Mutating a minibinder against BPI fold-containing family B member 3-like

The target was BPI fold-containing family B member 3-like isoform X1, from Bifurcata.

Target sequence, possibly a single domain: MTGSGSANLTKGAGKQFLTTDLSSVIPKISEKFSTPQPLVVKIRDSKFPLISMNSKSTMVQQALFTDVCTSGQTVLHLQANSIFKATLSVSDGKLFISLSQKSFDIVQASSSIGSSNAQKLHDWINSIYTHSYLPAMNGMLSRGITLPSILNDKWIKVNIALFQVLQGHRRMA

Starting binder sequence: SKELKEEAEEAFKKFEEMYNIALDRFRRRIRRRRRRENFDEDDDDDDDDDPELFLEVVAFLIARFIMQFPLNMALFSE

Co-folded model of the target and the binder:
């Protein structure tokens, strides 16, 4: 499998992010770009995802780099931590995962075109994660992954801890 | 960029190795339990259903699956 490690996000429905979307976050962007230019938002893992499972919940923590680029230049680079709650189910030897947003935090950010408003930056990036990244990731996850038979067999025999997590959504077996 | 793609591929390969190692440990644990049943010997660690090891392997599987998302999206963006 070829891996690039980056995901280019859109607003959905074929729409692009534009430099004008950033004008309230980085005011100098309108001085730099007098007409709207396309933005590319690239997201990649900075670390392996951390999965925490217990009898009550499954949580996914992703440490992600996010680059906002225009005309091939990165204008905003940041590192974010996002925590998702994962809902798991198993059917026909496949594991299905659905994620919902639990928390979002910007750890570090830098801009090449001027200072940014920290709260507006947080809100703008969080909105992208919530409305673009998460739905796209859930779309991929909804296809399911094939469980190796030894894990599928064990899943069926798993005690109350894991089945309690799965029963929160469906009775699977 | 090429540099980001190469870093992501290397990270994914390392993680895939970790997942395969964890899965192989789980397989060997199951095989050892079958052998001990044949030897009529009770193992002091004989919680044959070690839920912590099983959950660890499942967590690696989930992380591997989730990590593929940025990789797959980059392919679509071309």
């Amino acid at each position: 499998m070829t891996g690039s490690g980056s995901a280019n996000l859109t607003k959905g429905a074929g729409k692009q992010f534009l430099t004008t979307d950033l004008s309230s976050v980085i005011p100098k962007i309108s001085e730099k770009f007098s007409t709207p230019q396309p933005l590319v938002v690239k997201i990649r893992d900075s670390k392996f995802p951390l999965i925490s499972m217990n009898s009550k919940s499954t949580m996914v923590q992703q440490a992600l780099f996010t680059d906002v680029c225009t005309s091939g230049q990165t204008v905003l680079h940041l590192q974010a931590n996002s925590i998702f709650k994962a809902t798991l189910s198993v059917s026909d030897g496949k594991l299905f995962i659905s994620l919902s947003q639990k928390s979002f935090d910007i750890v570090q950010a830098s801009s090449s075109i001027g200072s940014s408003n920290a709260q507006k930056l947080h809100d703008w990036i969080n909105s992208i994660y919530t409305h673009s990244y998460l739905p796209a990731m859930n779309g991929m996850l909804s296809r399911g992954i094939t469980l190796p038979s030894i894990l599928n067999d064990k899943w069926i025999k798993v005690n109350i801890a894991l089945f309690q997590v799965l029963q929160g959504h469906r009775r699977m077996a | 960029s090429k540099e980001l793609k190469e870093e992501a591929e290397e990270a994914f390969k390392k993680f895939e190795e970790m997942y395969n190692i964890a899965l192989d440990r789980f397989r060997r644990r199951i095989r050892r339990r079958r052998r001990r049943e044949n030897f009529d010997e009770d193992d002091d660690d004989d919680d044959d259903d070690d839920p912590e090891l099983f959950l660890e392997v499942v967590a690696f599987l989930i992380a591997r699956f989730i990590m593929q998302f940025p990789l797959n999206m980059a392919l679509f963006s071309e």

Nothing was measured in the laboratory; all structures and effects on binding were computational predictions.

The first mutant, Ala8→Ile with Leu71→Ser, was predicted to engage the target less strongly than the starting design did. Ala8, in the binder's first helix, had only grazed target Ser4 and Gly5, and Leu71, in the second helix, had only grazed Gly5. The mutant could not be placed reliably on the target, and such faint contacts did not explain why. The starting design was kept.

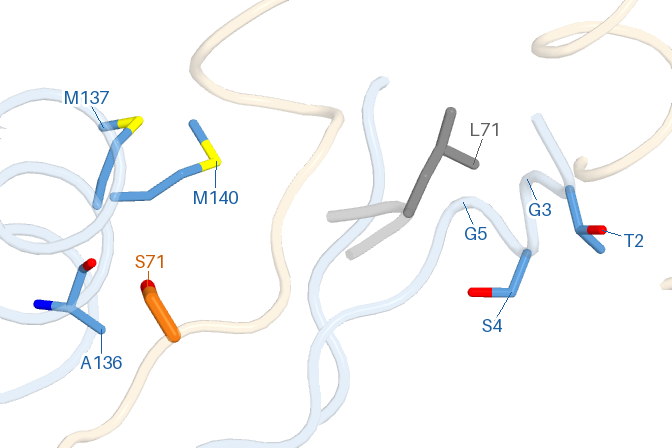
Leu71→Ser near target Ser4, Gly5 and Met140, with the old side chain in gray, the new one in orange and target residues in blue. The close-ups each come from a single predicted structure, whose polar contacts are dashed; the discussion ignores those that don't recur across predictions.

With Pro51→Asp and Ala74→Phe, both in the second helix, affinity was expected to increase greatly. Pro51 had made no lasting contact, whereas aspartate formed a salt bridge with target Lys154. Ala74 had rested against target Ser6 and shared a backbone hydrogen bond with it; phenylalanine lay against target Arg44 instead. Binder Met73 also reached target Tyr133, and binder Ser77 traded a hydrogen bond to target Asn8 for contact with Lys42. A carboxylate suits a lysine and an aromatic ring suits an arginine, so either mutation could have helped. This became the best design so far.

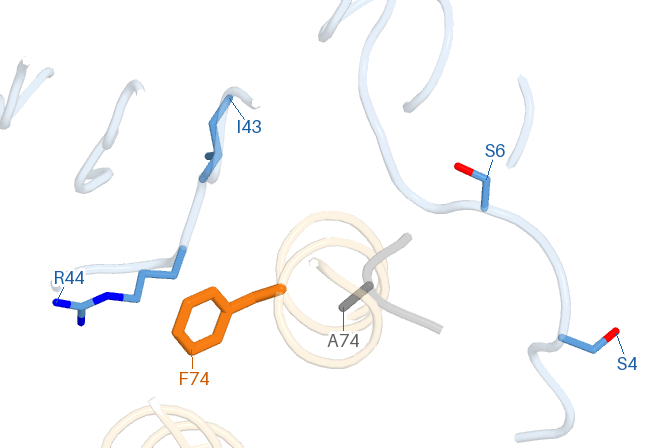
Ala74→Phe beside target Ser4, Ser6, Ile43 and Arg44.

Phe26→Ile and Arg27→Val, within the first helix, strongly disfavored predicted binding. The Phe26 ring had spanned target Ile150, Leu151 and Lys154, but isoleucine reached only Leu151. Valine kept the contact that Arg27 had made with Ile150. The binder shifted, and its Met18, Ile30 and Phe54 lost contact with target Phe48, Ile150 and Leu151, respectively. Both replacements are smaller and branch close to the backbone, which may have weakened the helix as well as the packing. Neither was kept.

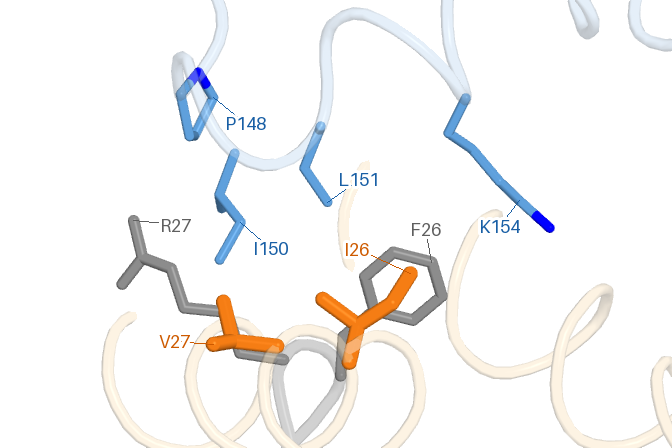
Phe26→Ile and Arg27→Val beside target Pro148, Ile150, Leu151 and Lys154.

According to the prediction, Phe54→Arg with Phe69→Leu made the binder much worse at holding the target. These second-helix rings had covered separate patches: Phe54 lay on target Leu151, Lys154 and Trp155, and Phe69 on target Tyr133, Ala136, Met137 and Met140. No dependable complex emerged, and the pair was dropped. Arginine would bring positive charge to a largely oily patch beside a lysine, while leucine would offer less surface than a ring, so either could have been responsible.

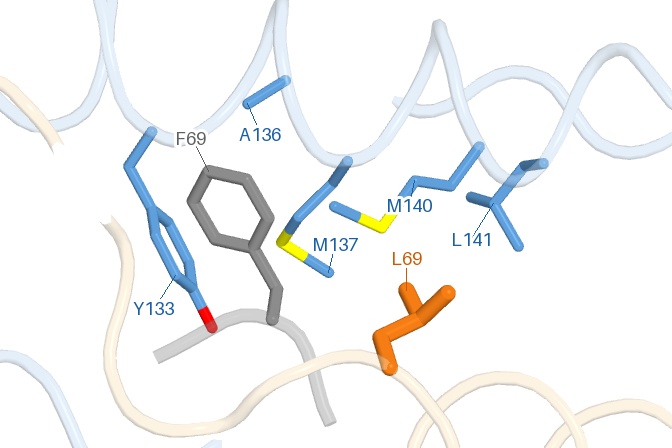
Phe69→Leu among target Tyr133, Ala136, Met137, Met140 and Leu141.

The mutant carrying Val57→Trp and Glu78→Tyr was computed to engage the target far less strongly than the best design so far. Val57, in the second helix, had touched target Leu151, while Glu78, at the binder's tail, had only brushed target Lys42. The mutant's placement was uncertain, but tryptophan may have been too bulky for a space that suited valine. Both mutations were discarded.

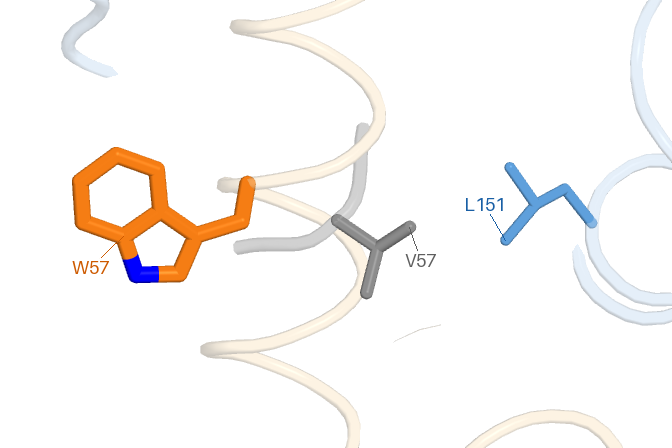
Val57→Trp beside target Leu151.

With Ile62→Tyr and Ala63→Val, affinity was expected to fall sharply. From the middle of the second helix, Ile62 had nestled among target Ile51, Leu88 and Ile97, and Ala63 against target Pro49 and Ile51. No reliable binding arrangement was found, and the pair was set aside. A long ring ending in a hydroxyl plausibly fitted that aliphatic pocket poorly, although the effect of valine could not be separated.

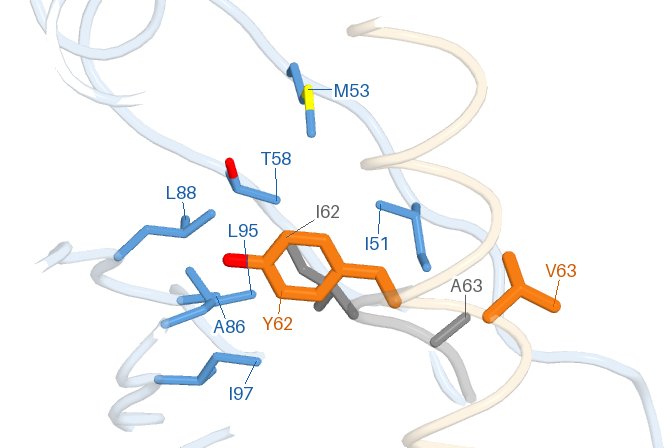
Ile62→Tyr and Ala63→Val near target Ile51, Met53, Leu88, Leu95 and Ile97.

Tyr19→Lys together with Phe74→Leu heavily disfavored binding in the model. Tyr19, in the first helix, had skimmed target Pro148 and Leu151, and Phe74 had leaned on target Arg44. The mutant's contacts could not be established. Losing the ring beside the arginine, or putting a charge near a hydrophobic patch, could have accounted for the drop. Tyr19 and Phe74 stayed.

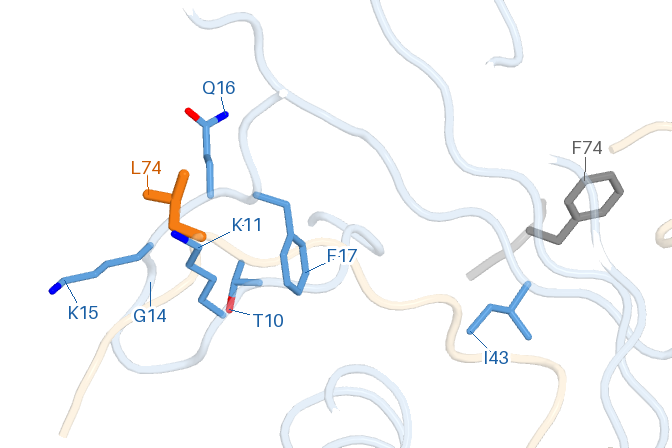
Phe74→Leu with target Thr10, Lys11, Lys15, Phe17 and Ile43.

Leu61→Gln with Phe65→Arg was predicted to leave the binder with a much poorer hold. In the second helix, Leu61 had pressed against target Ile145, which glutamine hardly reached. Arginine kept Phe65's contacts with target Met140, Leu141 and Ile145 but lost Ile97 and Gly144. The binder moved, and although it picked up contacts elsewhere, its Phe74 left target Arg44. Polar side chains probably made poor partners for this nonpolar surface, and the pair was rejected.

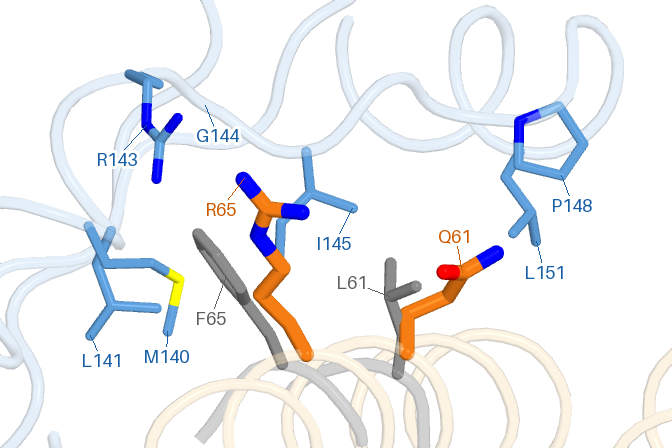
Leu61→Gln and Phe65→Arg near target Met140, Leu141, Gly144 and Ile145.

The Ala11→Val and Ala63→Arg mutant was predicted to engage the target about as strongly as the best design so far. Valine, in the first helix, firmed up a marginal contact with target Phe48. Arginine preserved the packing against target Pro49 and Ile51 and added a hydrogen bond to the Pro49 backbone, while binder Leu55 lost target Met53. Position 63 thus seemed to have room for a long, flexible side chain, but the new contacts brought no net gain and the pair was not adopted.

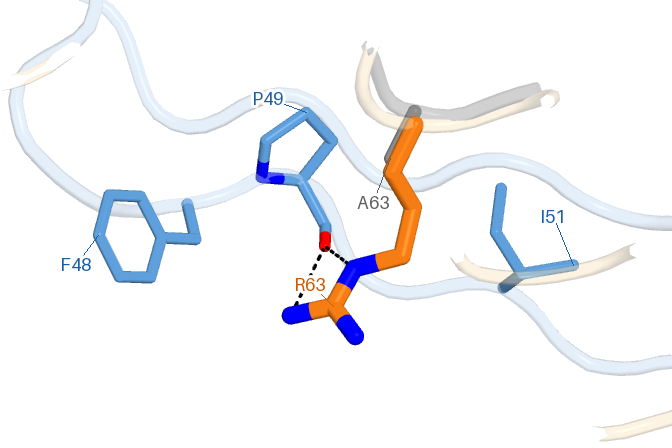
Ala63→Arg beside target Phe48, Pro49 and Ile51.

After Leu4→Tyr and Gln68→Phe, a large decrease in affinity was expected. Leu4, early in the first helix, had contacted target Arg44, and Gln68, in the second, target Met140. Neither new ring found a stable partner on the target. The binder changed position, separating its Ala63 from target Pro49 and its Phe65 from target Ile97 and Gly144. The added bulk may have disturbed how the helices sat, and the mutant was dropped.

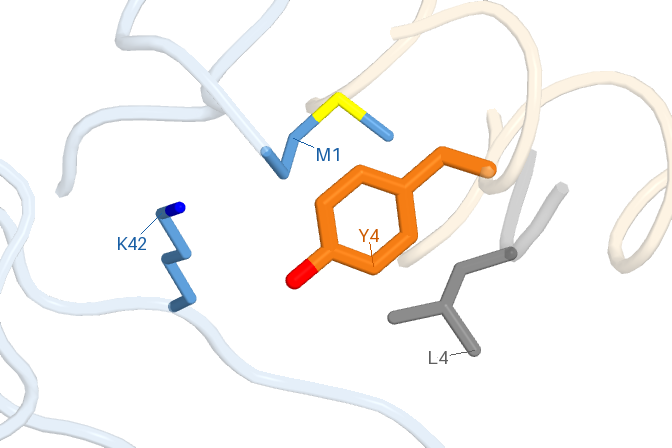
Leu4→Tyr with target Met1 and Lys42.

Arg27→Glu with Phe69→Tyr had a roughly neutral influence on predicted binding. Despite the reversed charge, glutamate still lay against target Ile150, suggesting that this contact relied on the side chain's carbon stem. Tyrosine covered the same target residues as phenylalanine: Tyr133, Ala136, Met137 and Met140. The best design so far was unchanged.

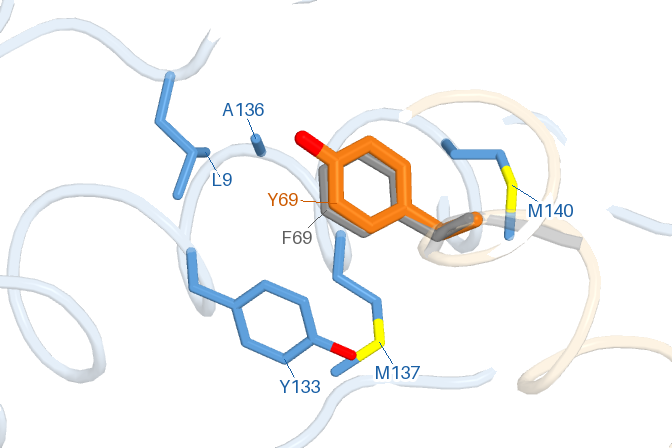
Phe69→Tyr among target Leu9, Tyr133, Ala136, Met137 and Met140.

According to the prediction, Gln68→Ser and Ser77→Val made the binder worse at holding the target. The short serine only grazed target Met140, where glutamine had packed, and valine in the tail lost Ser77's contact with target Lys42. Binder Met18, Leu55 and Ala63 also parted from target Phe48, Met53 and Pro49, respectively, suggesting a wider loosening. Neither mutation was carried forward.

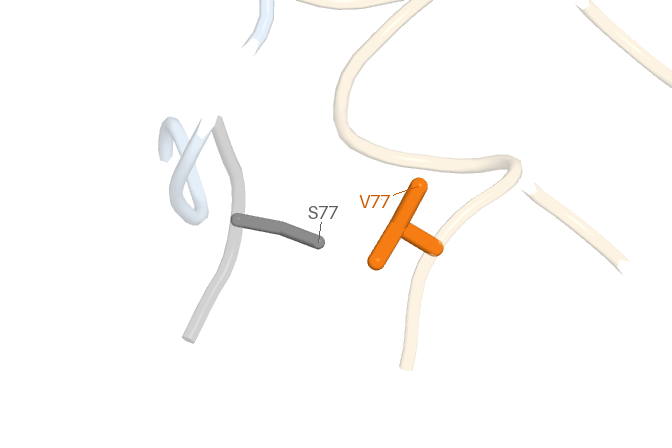
Ser77→Val in the binder, shown close up.

The mutant with Val58→Met and Pro70→Thr, both in the second helix, was modelled as engaging the target more strongly than the best design so far. Methionine kept valine's contacts with target Met53 and Trp155 and extended to Leu95, Leu147 and Leu151, apparently filling a hydrophobic hollow. Pro70 had touched target Ile43 and Leu64; threonine lay against Ile43, Arg44 and Asp45 and hydrogen-bonded to Gln62 and Tyr133, a polar setting suited to its hydroxyl. Binder Ile62, Ile66 and Phe74 gained contacts, while Phe65 and Ser77 lost some. Either mutation could have supplied the benefit, and both joined Asp51 and Phe74 in the new best design so far.

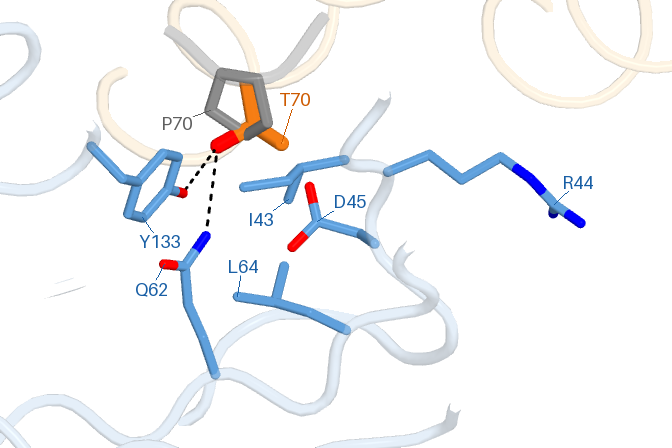
Pro70→Thr among target Ile43, Arg44, Asp45, Gln62, Leu64 and Tyr133.

With Phe76→Ala and Glu78→Asp, affinity was expected to stay about level. At the end of the second helix, alanine lost Phe76's backbone hydrogen bond with target Ala7. Aspartate retained the backbone hydrogen bonds to target Asn8 and Lys42, and exchanged contact with Ser6 for a further bond to Asn8. This end of the binder appeared tolerant, though opposing effects could have cancelled. The pair was not kept.

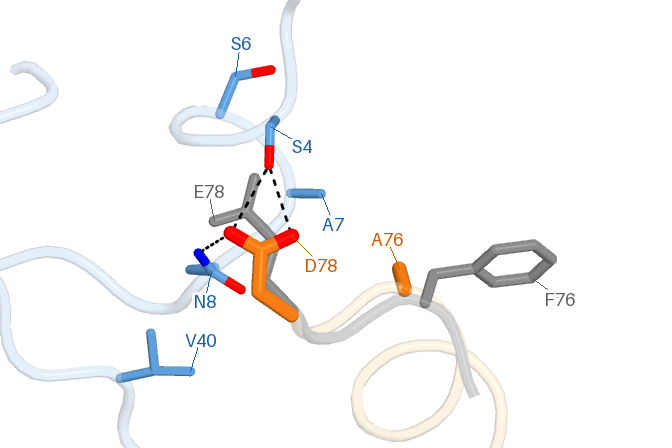
Phe76→Ala and Glu78→Asp near target Ser6, Ala7, Asn8 and Val40.

Ala63→Gln with Phe69→Tyr disfavored predicted binding. Like arginine earlier, glutamine kept the packing on target Pro49 and Ile51 and hydrogen-bonded to the Pro49 backbone. This time, however, tyrosine left target Tyr133 and Ala136 for Leu141, while staying on Met137 and Met140. Binder Met18, Ile66 and Thr70 lost contacts too. Tyrosine may have fitted less well with Thr70 now beside it, but glutamine could also have contributed. Both were discarded.

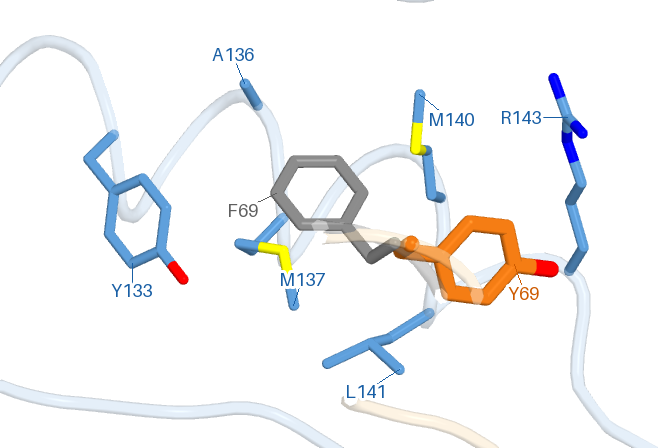
Phe69→Tyr with target Tyr133, Ala136, Met137, Met140 and Leu141.

Asp51→Asn and Phe76→Met were predicted to leave the binder's hold essentially no better or worse. The salt bridge to target Lys154 became a hydrogen bond, so a neutral polar partner seemed workable there. Methionine lost the backbone bond with target Ala7, while binder Glu78 gave up its backbone bond to target Asn8 and gained a salt bridge with Lys42, perhaps in compensation. Asp51 and Phe76 were retained.

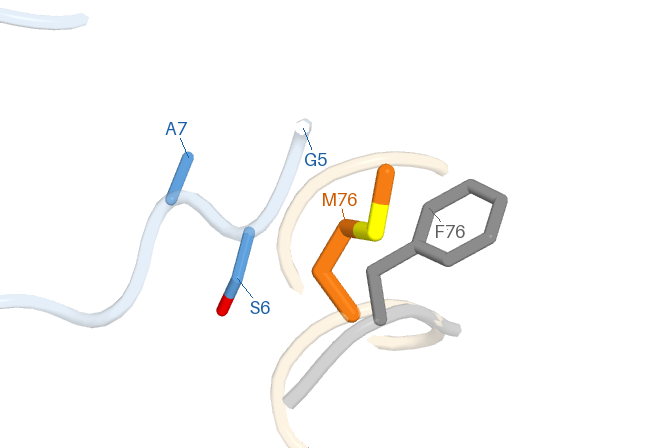
Phe76→Met beside target Gly5, Ser6 and Ala7.

The Phe15→Asp and Phe26→His mutant was computed to engage the target far less strongly than the best design so far. Phe15 had met target Phe48, and Phe26 had covered target Ile150, Leu151 and Lys154; neither replacement held a contact. Leu4, Met18 and Leu23, on the same binder helix, also lost contacts, and gains elsewhere did not make up the difference. Replacing hydrophobic rings with polar groups probably loosened the first helix from the target. The pair was rejected.

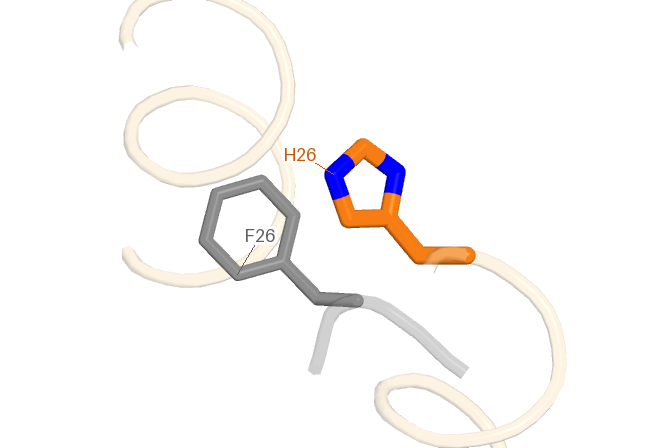
Phe26→His in the binder, shown close up.

With Met18→Trp and Leu23→Asn, affinity was expected to drop steeply. In the first helix, Met18 had rested on target Phe48, but tryptophan made no persistent contact despite its size. Leu23 had covered target Pro148 and Leu151, whereas asparagine merely brushed Ile150. Binder Phe69 also lost target Tyr133. A rigid ring may have been a poor substitute for flexible methionine, or an amide for oily leucine. Neither was kept.

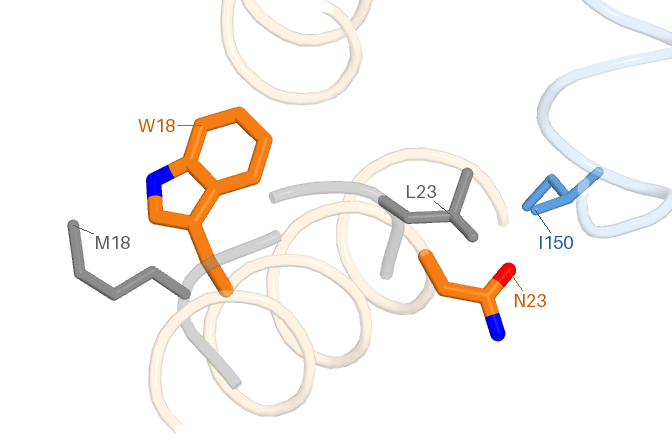
Met18→Trp and Leu23→Asn with target Ile150.

The best design overall carried Pro51→Asp, Val58→Met, Pro70→Thr and Ala74→Phe. It was predicted to bind far better than the starting design, and its interface was modelled with confidence.

Final binder sequence: SKELKEEAEEAFKKFEEMYNIALDRFRRRIRRRRRRENFDEDDDDDDDDDDELFLEVMAFLIARFIMQFTLNMFLFSE

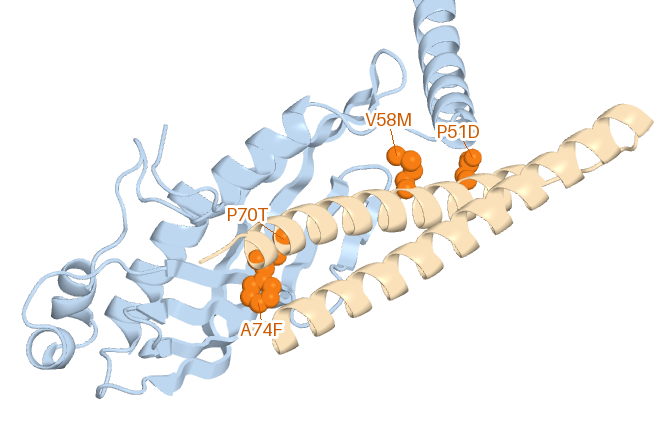
The whole final complex, with the target in pale blue, the binder in pale orange and the side chains that differ from the start as orange spheres.

The predictions favored a long hydrophobic face on the binder's second helix: Phe54 against target Leu151 and Trp155, a flexible Met58 reaching target Leu95 and Leu147, an aliphatic Ile62 among target Ile51, Leu88 and Ile97, Leu61 and Phe65 over target Ile145, and an aromatic ring at 69 between target Tyr133 and Met140. On the first helix, they favored nonpolar Phe15 and Met18 by target Phe48, and Leu23 and Phe26 by target Leu151. They also favored aspartate or asparagine at binder position 51 for target Lys154, threonine at 70 for target Gln62 and Tyr133, and phenylalanine at 74 for target Arg44.

Because mutations came in pairs, each single-position preference remained an inference. With that caution, the predictions argued against polar or charged side chains at binder positions 15, 23, 26, 54, 61 and 65, against smaller aliphatic replacements for the rings at 26, 69 and 74, and against bulky aromatics at 4, 18, 57, 62 and 68. Positions 27, 63, 76 and 78 tolerated some changes, but none of those tried improved predicted binding.